Researcher: The target is a bacterial phage tail protein, with this sequence: MSKLDVKMNKAASKLSVQMNGTIDEDVDFSQFDLSGNQAIEMELAGVKSINSCGIREWIKWMGTAGAADITFANCPKVIVDQINMVDGFLPSSAKVSSFYVPYYNDDSGAEKNVLFRYGTEFKEGSVTPPEAVKDEDGNDMEMDVIESKYFKFIKK
The starting minibinder is: SRRRRRELRLLRDYLFSDANAKAYEFVDEIERNGGEFNEDTRQEFEAEIEEFLKSFDYDQDDEDIKEIMAEAEERYKEILDEVFEVNQ

Predicted complex (target, then binder):
């Protein structure tokens, strides 16, 4: 049985949604009402995986938000990949406020996820990575993505 | 080298993730158009996959990239098998 934990918090006309787990055919988004909000923030750091059935359910669910201003925050790689690969995964009116970029050091094997935030590491049409990302020993790390593919949603 | 090995891994991972996204898109396209899961629609998707993989401009003498492209093609065909088996 696949598990997704969804926590919703509404204050005034803004809805905050936090997710942890797996998005697949077992998810039932009908229990999580997105309607009636001026703004919706999707906090996605905890999404571990998503498959084709999950993508379908996600897109149907996002379609129920109406005219709300939707923001995706703290998108892990599994979500960024869908934004880049699946038209409509990020609704056309929605924004990404932040997302993770995995980094790697080829010599030490060190791994780190670095948060890129709108207004700091990216904006419309451009990406400005941090000047240096270091492992615990002070050695430089490199992005562990194909940059032209990973940043496609920013540069289109 | 280690950098080369990482680049090859990233390409493989990208293509395998794309296969998952295409599974969604194939089902969505048929359902939107009122189509059926049959040999004609399977051949259309096979052609789309072939065209996509040909769009990668790589050295035809690069045996490592050729191997990755062959593995990816195999993965896409597995995805087509799954999609058409589930939706018959």
């Amino acid at each position: 049985m696949s598990k997704l934990d969804v926590k919703m918090n509404k204050a005034a006309s803004k809805l905050s949604v936090q997710m942890n787990g797996t998005i697949d055919e077992d998810v039932d988004f009908s229990q999580f009402d997105l309607s009636g909000n001026q703004a919706i923030e999707m906090e996605l750091a905890g999404v571990k995986s998503i498959n084709s059935c999950g993508i379908r359910e996600w897109i149907k669910w996002m379609g129920t938000a109406g005219a709300a201003d939707i923001t995706f925050a703290n998108c892990p790689k599994v979500i960024v990949d869908q934004i880049n690969m699946v038209d409509g995964f990020l609704p056309s009116s929605a924004k990404v406020s932040s997302f993770y970029v995995p980094y790697y050091n080829d010599d030490s094997g060190a791994e780190k996820n670095v948060l890129f935030r709108y207004g700091t590491e990216f904006k419309e049409g451009s990406v400005t990575p941090p000047e240096a990302v270091k492992d615990e020993d002070g050695n430089d790390m490199e992005m562990d993505v194909i940059e032209s593919k990973y940043f496609k949603f920013i540069k289109k | 080298s280690r950098r080369r090995r990482r680049e090859l891994r990233l390409l493989r991972d990208y293509l395998f993730s794309d296969a998952n996204a295409k599974a969604y898109e194939f089902v969505d396209e048929i359902e939107r158009n009122g189509g059926e899961f049959n040999e004609d629609t399977r051949q259309e998707f096979e052609a789309e996959i072939e065209e996509f993989l040909k769009s990668f401009d790589y050295d035809q003498d690069d045996e490592d990239i050729k191997e990755i492209m062959a593995e990816a093609e195999e993965r896409y065909k597995e995805i087509l098998d799954e999609v058409f088996e589930v939706n018959q």

Modeller: All the structures and binding changes here are computed predictions, not experimental observations.

Researcher: What happens when the binder takes L10M and S17F together?

Modeller: Computed binding goes down sharply. In the binder's first helix, Leu10 lies against the target's Asp144, Val145 and Ile146, and Ser17 against its Met85. With methionine and the much larger phenylalanine in their places, the binder has no reliable predicted placement, so there are no new contacts to interpret. Either swap could be responsible, and neither is kept.

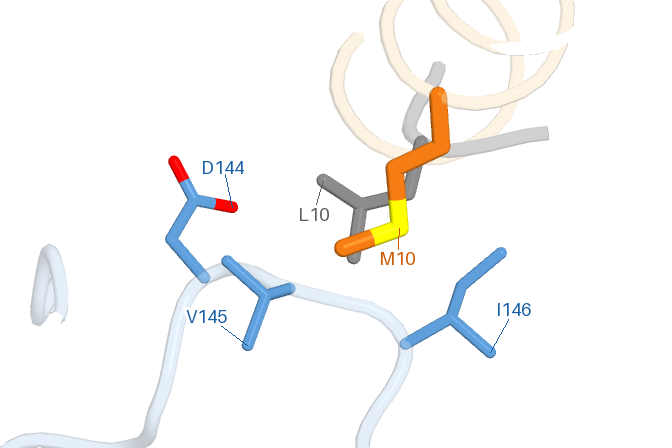
The binder's L10M swap beside target Asp144, Val145 and Ile146, with the old side chain gray, the new one orange and target residues blue. In every panel, a dashed line is a polar contact in that particular model; the description keeps to bonds found in a majority of the models.

Researcher: How does the binder fare with D13N and E25Y?

Modeller: That pair outperforms the starting design in silico. Both sit in the first helix, where position 13 makes no lasting target contact either way. Glu25 only grazes the target's Met85, Val86 and Asp87, whereas Tyr25 rests on Val86 and hydrogen bonds to the Asp87 backbone. A ring plausibly suits this greasy patch better than a carboxylate near another acid. The binder's Arg9 also gains contacts with target Tyr104 and Asp106, though its Arg6 loses a salt bridge to Asp144. The credit cannot be divided, and both swaps enter the parent sequence, the best design so far.

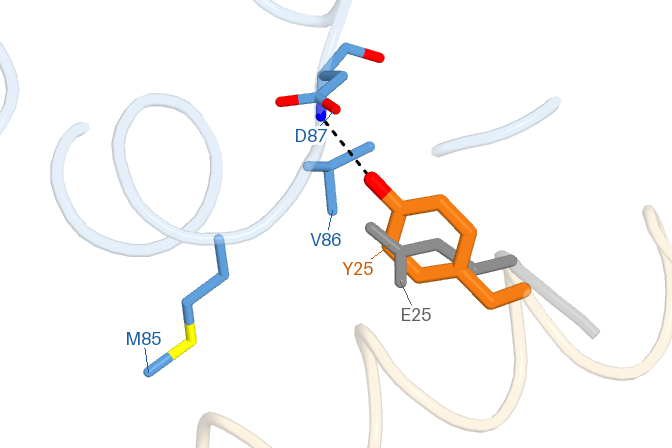
The binder's E25Y swap with target Met85, Val86 and Asp87.

Researcher: What about R2L with Y25M?

Modeller: Computed binding goes down, so the parent sequence stands. Near the start of the binder's first helix, Arg2 leans on target Asp106 and forms a salt bridge with Asp107. Leucine keeps the first contact but has no charge for the second. Met25 merely brushes target Met85, giving up the tyrosine's packing and backbone hydrogen bond. Either loss could explain the decline.

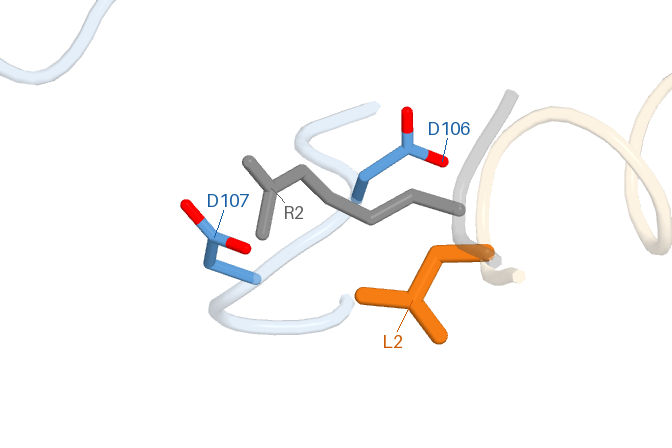
The binder's R2L swap with target Asp106 and Asp107.

Researcher: What does Y76H do?

Modeller: It outperforms the parent sequence in silico and is carried forward. Position 76 is in the binder's third helix, and neither tyrosine nor the smaller, more polar histidine holds a contact with the target. Elsewhere, the binder's Ser17 stops packing on target Asp81. The contacts don't explain the gain.

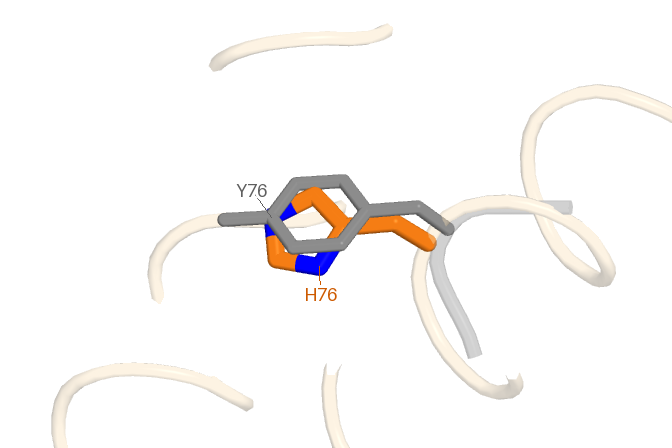
The binder's Y76H swap, with no target residue near enough to draw.

Researcher: And A21G, in the first helix?

Modeller: Computed binding stays about level. The binder's Ala21 sets its methyl group against target Met85, while glycine only skims Ile55, Gln82 and Val86. Binder Ser17 loses its contacts with Asp81 and Met85, but binder Asp18 picks up Met85, and Arg5 forms a salt bridge with target Asp107. These shifts may cancel out. The parent sequence keeps alanine.

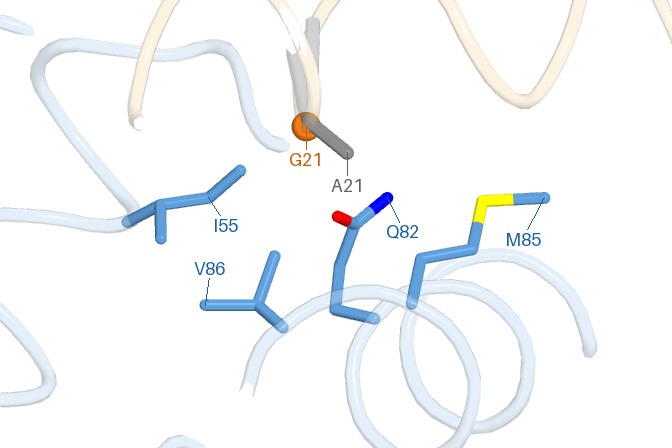
The binder's A21G swap with target Ile55, Gln82, Met85 and Val86.

Researcher: Where does S17N leave the design?

Modeller: It underperforms by a wide margin in silico and is dropped. The binder's Ser17 hydrogen bonds to target Asp81 and touches Met85. Asparagine presses on both but loses the hydrogen bond, and further along the helix, binder Arg9 lets go of target Tyr104 and Asp106. Binder Asn20 and Tyr25 gain backbone hydrogen bonds to the target, evidently without compensating. I infer that a larger side chain here shifts the helix, which would also fit the round that included phenylalanine.

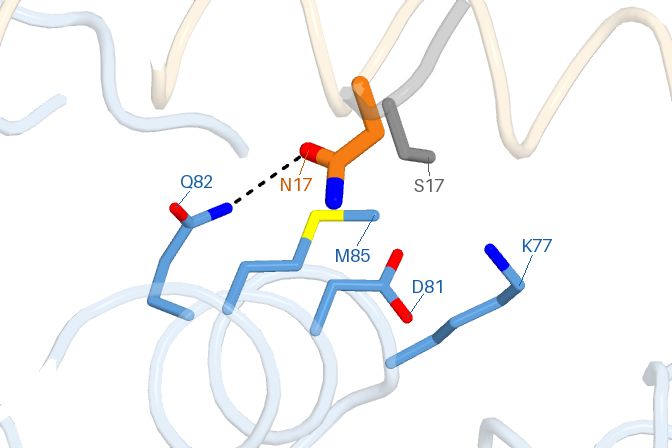
The binder's S17N swap with target Lys77, Asp81, Gln82 and Met85.

Researcher: What comes of N87L?

Modeller: A large drop in computed binding, so asparagine stays. This position, at the end of the binder's third helix, has no persistent target contact with either the polar amide or the hydrophobic leucine. The binder even adds contacts elsewhere, including Asn20 with the backbone of target Ile50 and Glu31 with target Arg56. They leave the drop unexplained.

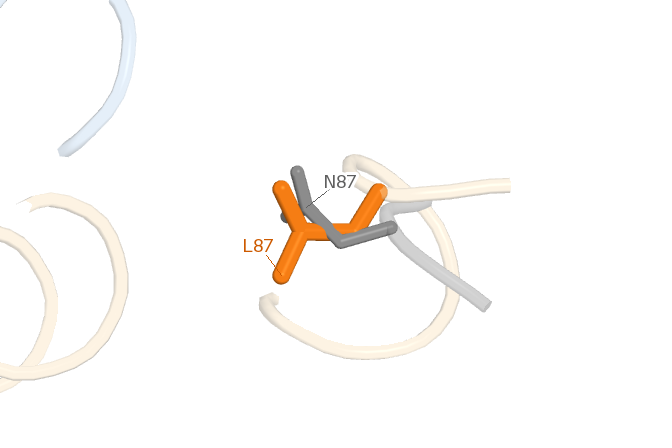
The binder's N87L swap, with no target residue close enough to show.

Researcher: Suppose N87L comes with its neighbour, V86A?

Modeller: Again the design falls far short of the parent sequence in silico. The binder's Val86 has no regular target contact, the smaller alanine just reaches target Cys53, and Leu87 still has no partner. Since N87L alone gives a large drop, it could account for this one. Alanine doesn't rescue it, and both swaps are discarded.

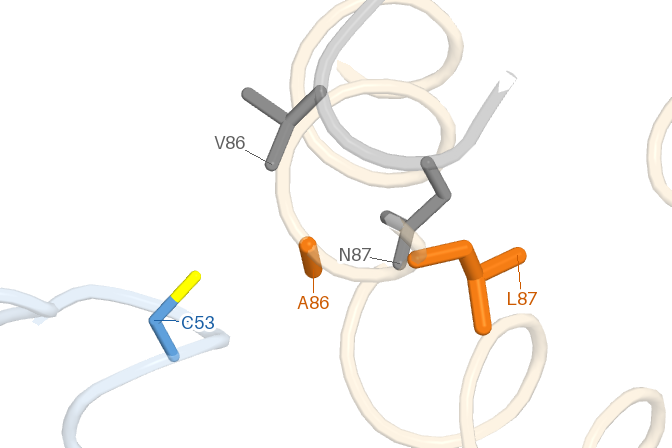
The binder's V86A and N87L swaps with target Cys53, the old binder overlaid on the new pose.

Researcher: How does R2K compare?

Modeller: Computed binding hardly moves. The binder's Arg2 lies against target Asp106 and Asp107, forming a salt bridge with the latter. Lysine loses the Asp106 contact but keeps both the packing and the bridge at Asp107. That suggests either positive side chain can serve this acidic loop. Arginine remains in the parent sequence.

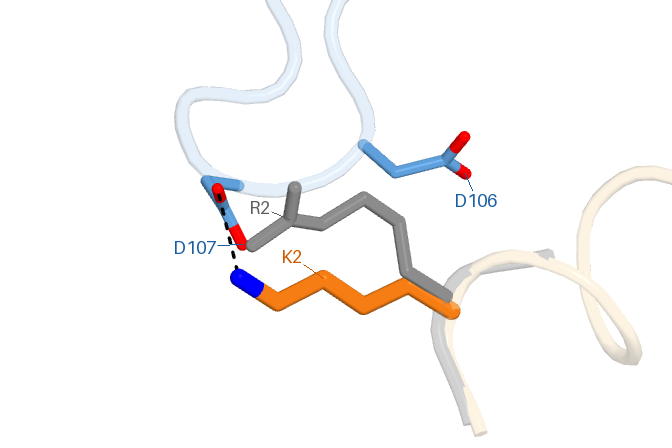
The binder's R2K swap with target Asp106 and Asp107.

Researcher: What is the result of E63P?

Modeller: Computed binding goes up, and proline joins the parent sequence. Position 63, in the binder's third helix, has no stable target contact before or after. Binder Asp18 gains packing on target Met85, while binder Ser17 loses its contacts with Asp81 and Met85, which offers no clear explanation. Proline restricts the backbone and can suit the beginning of a helix, so an effect on the binder's own shape is possible, but that is conjecture.

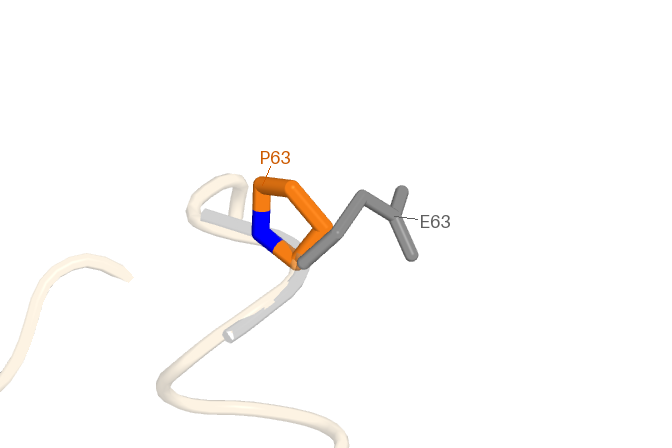
The binder's E63P swap, with no target residue within drawing range.

Researcher: Does D28E change anything?

Modeller: In silico, it roughly ties with the parent sequence. Asp28, in the binder's first helix, holds no target contact, while glutamate, one carbon longer, reaches target Arg56 to form a salt bridge. The binder's Glu31 already pairs with that arginine, so a second acid may add little. The swap is not adopted.

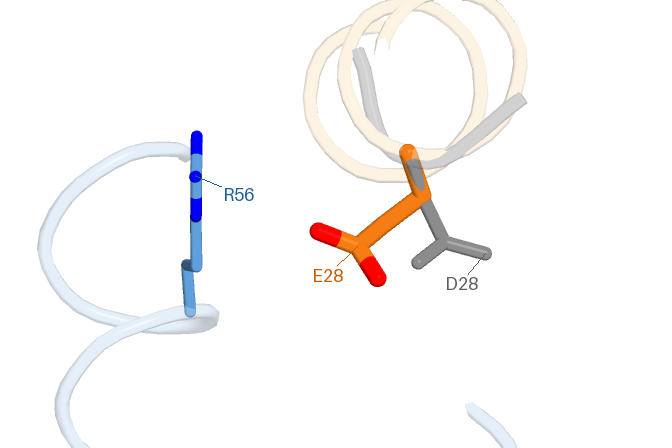
The binder's D28E swap with target Arg56.

Researcher: And R2K, now that the parent sequence has Pro63?

Modeller: Computed binding is essentially unchanged once more. This time the binder's lysine reproduces all the arginine's contacts, lying on target Asp106 and Asp107 and bridging to Asp107. That supports the idea that the charge matters more than which residue supplies it. Arg2 stays.

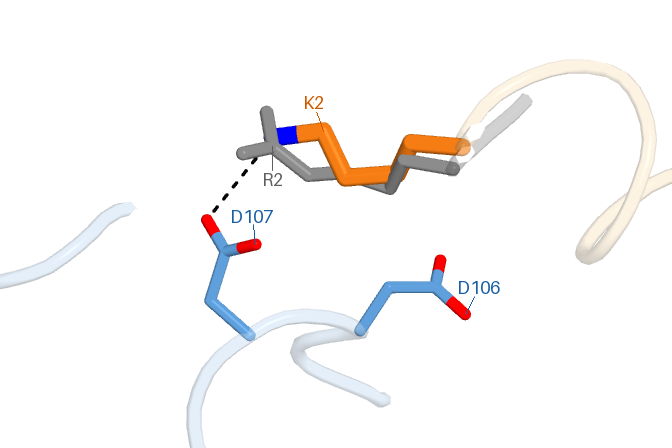
The binder's R2K swap next to target Asp106 and Asp107.

Researcher: What follows from L10E?

Modeller: Computed binding goes down steeply, and leucine is retained. The binder's Leu10 covers target Asp144, Val145 and Ile146. Glutamate still touches the first two, but loses Ile146 and brings its negative charge close to Asp144. Repulsion and lost hydrophobic contact are the likely costs. The earlier design with methionine here also fared badly, so leucine's shape may matter too, though S17F clouds that comparison.

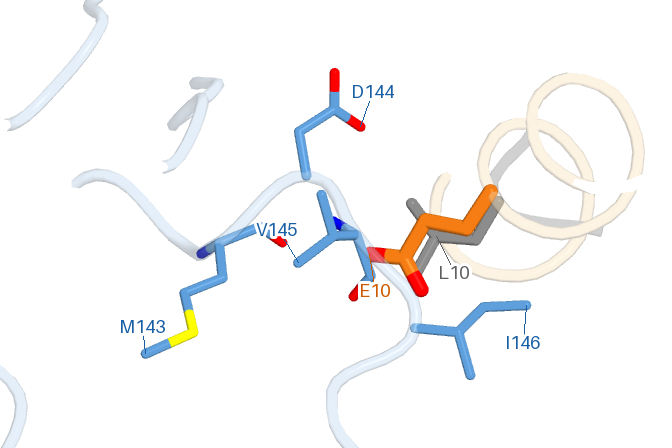
The binder's L10E swap with target Met143, Asp144, Val145 and Ile146.

Researcher: How do D18E and A23V do together?

Modeller: They perform about as well as the parent sequence in silico. In the binder's first helix, Glu18 rests on target Met85 just as Asp18 does, and the bulkier Val23 packs against target Ser52, which alanine scarcely reaches. Binder Asn20 adds hydrogen bonds to Ser52, and binder Arg5 pairs with target Asp107. The extra contacts bring no clear predicted benefit, and neither swap is kept.

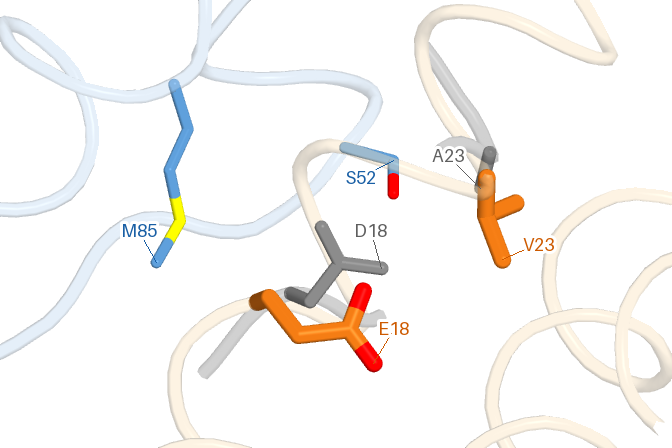
The binder's D18E and A23V swaps with target Ser52 and Met85.

Researcher: What about R9K?

Modeller: It underperforms heavily in silico, so arginine stays. Arg9, in the binder's first helix, lies on target Tyr104 and forms salt bridges with both Asp106 and Asp144. Lysine makes only glancing contact with Asp144. Binder Arg6 takes up Tyr104 and Asp144, but gives up its packing on Glu142. Arginine's broad, flat guanidinium group can rest on a ring while engaging two acids, which lysine's compact tip probably cannot match.

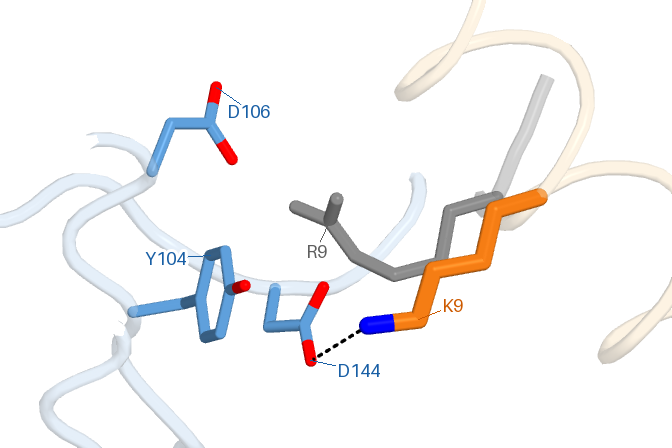
The binder's R9K swap with target Tyr104, Asp106 and Asp144.

Researcher: Which design is best overall?

Modeller: The one carrying D13N, E25Y, Y76H and E63P. It far outperforms the starting design in silico, with a confidently predicted interface, although Tyr25 is the only new residue in steady contact with the target.

Its sequence is: SRRRRRELRLLRNYLFSDANAKAYYFVDEIERNGGEFNEDTRQEFEAEIEEFLKSFDYDQDDPDIKEIMAEAEERHKEILDEVFEVNQ

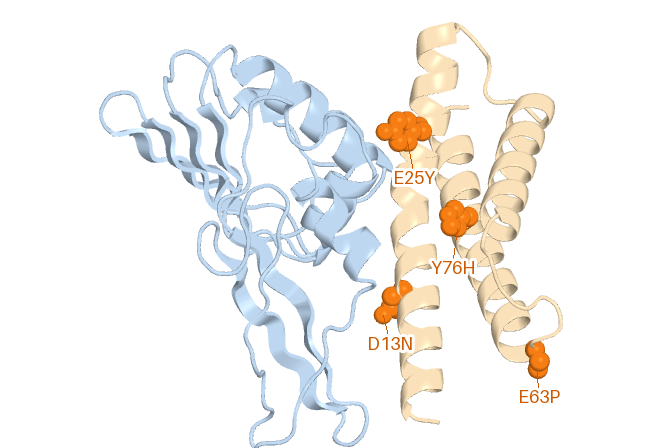
The whole final complex, with the target pale blue, the binder pale orange and the side chains that differ from the start as orange spheres.

Researcher: So what does this target want from a binder?

Modeller: The predictions favor one long helix with positive residues facing the target's acidic loops. Binder position 2 takes arginine or lysine for Asp107, Arg6 pairs with Glu142, and position 9 favors arginine specifically, spanning Tyr104, Asp106 and Asp144.

Further along, they favor leucine at binder position 10 against target Val145 and Ile146, a small serine at 17, and probably tyrosine at 25 for Val86 and the Asp87 backbone. Binder Tyr14, Asp18 and Ala21 surround target Met85. Binder Asn20 meets Asn51 and Ser52, Tyr24 covers Ile55, Arg56, Ile59 and Val86, and Glu31 pairs with Arg56, though these three and Tyr14 and Arg6 go untested by swaps. Away from the interface, the predictions prefer Pro63 and His76.

They argue against an acid at binder position 10, lysine at 9, added bulk at 17 and leucine at 87, and an extra contact does not by itself raise computed binding.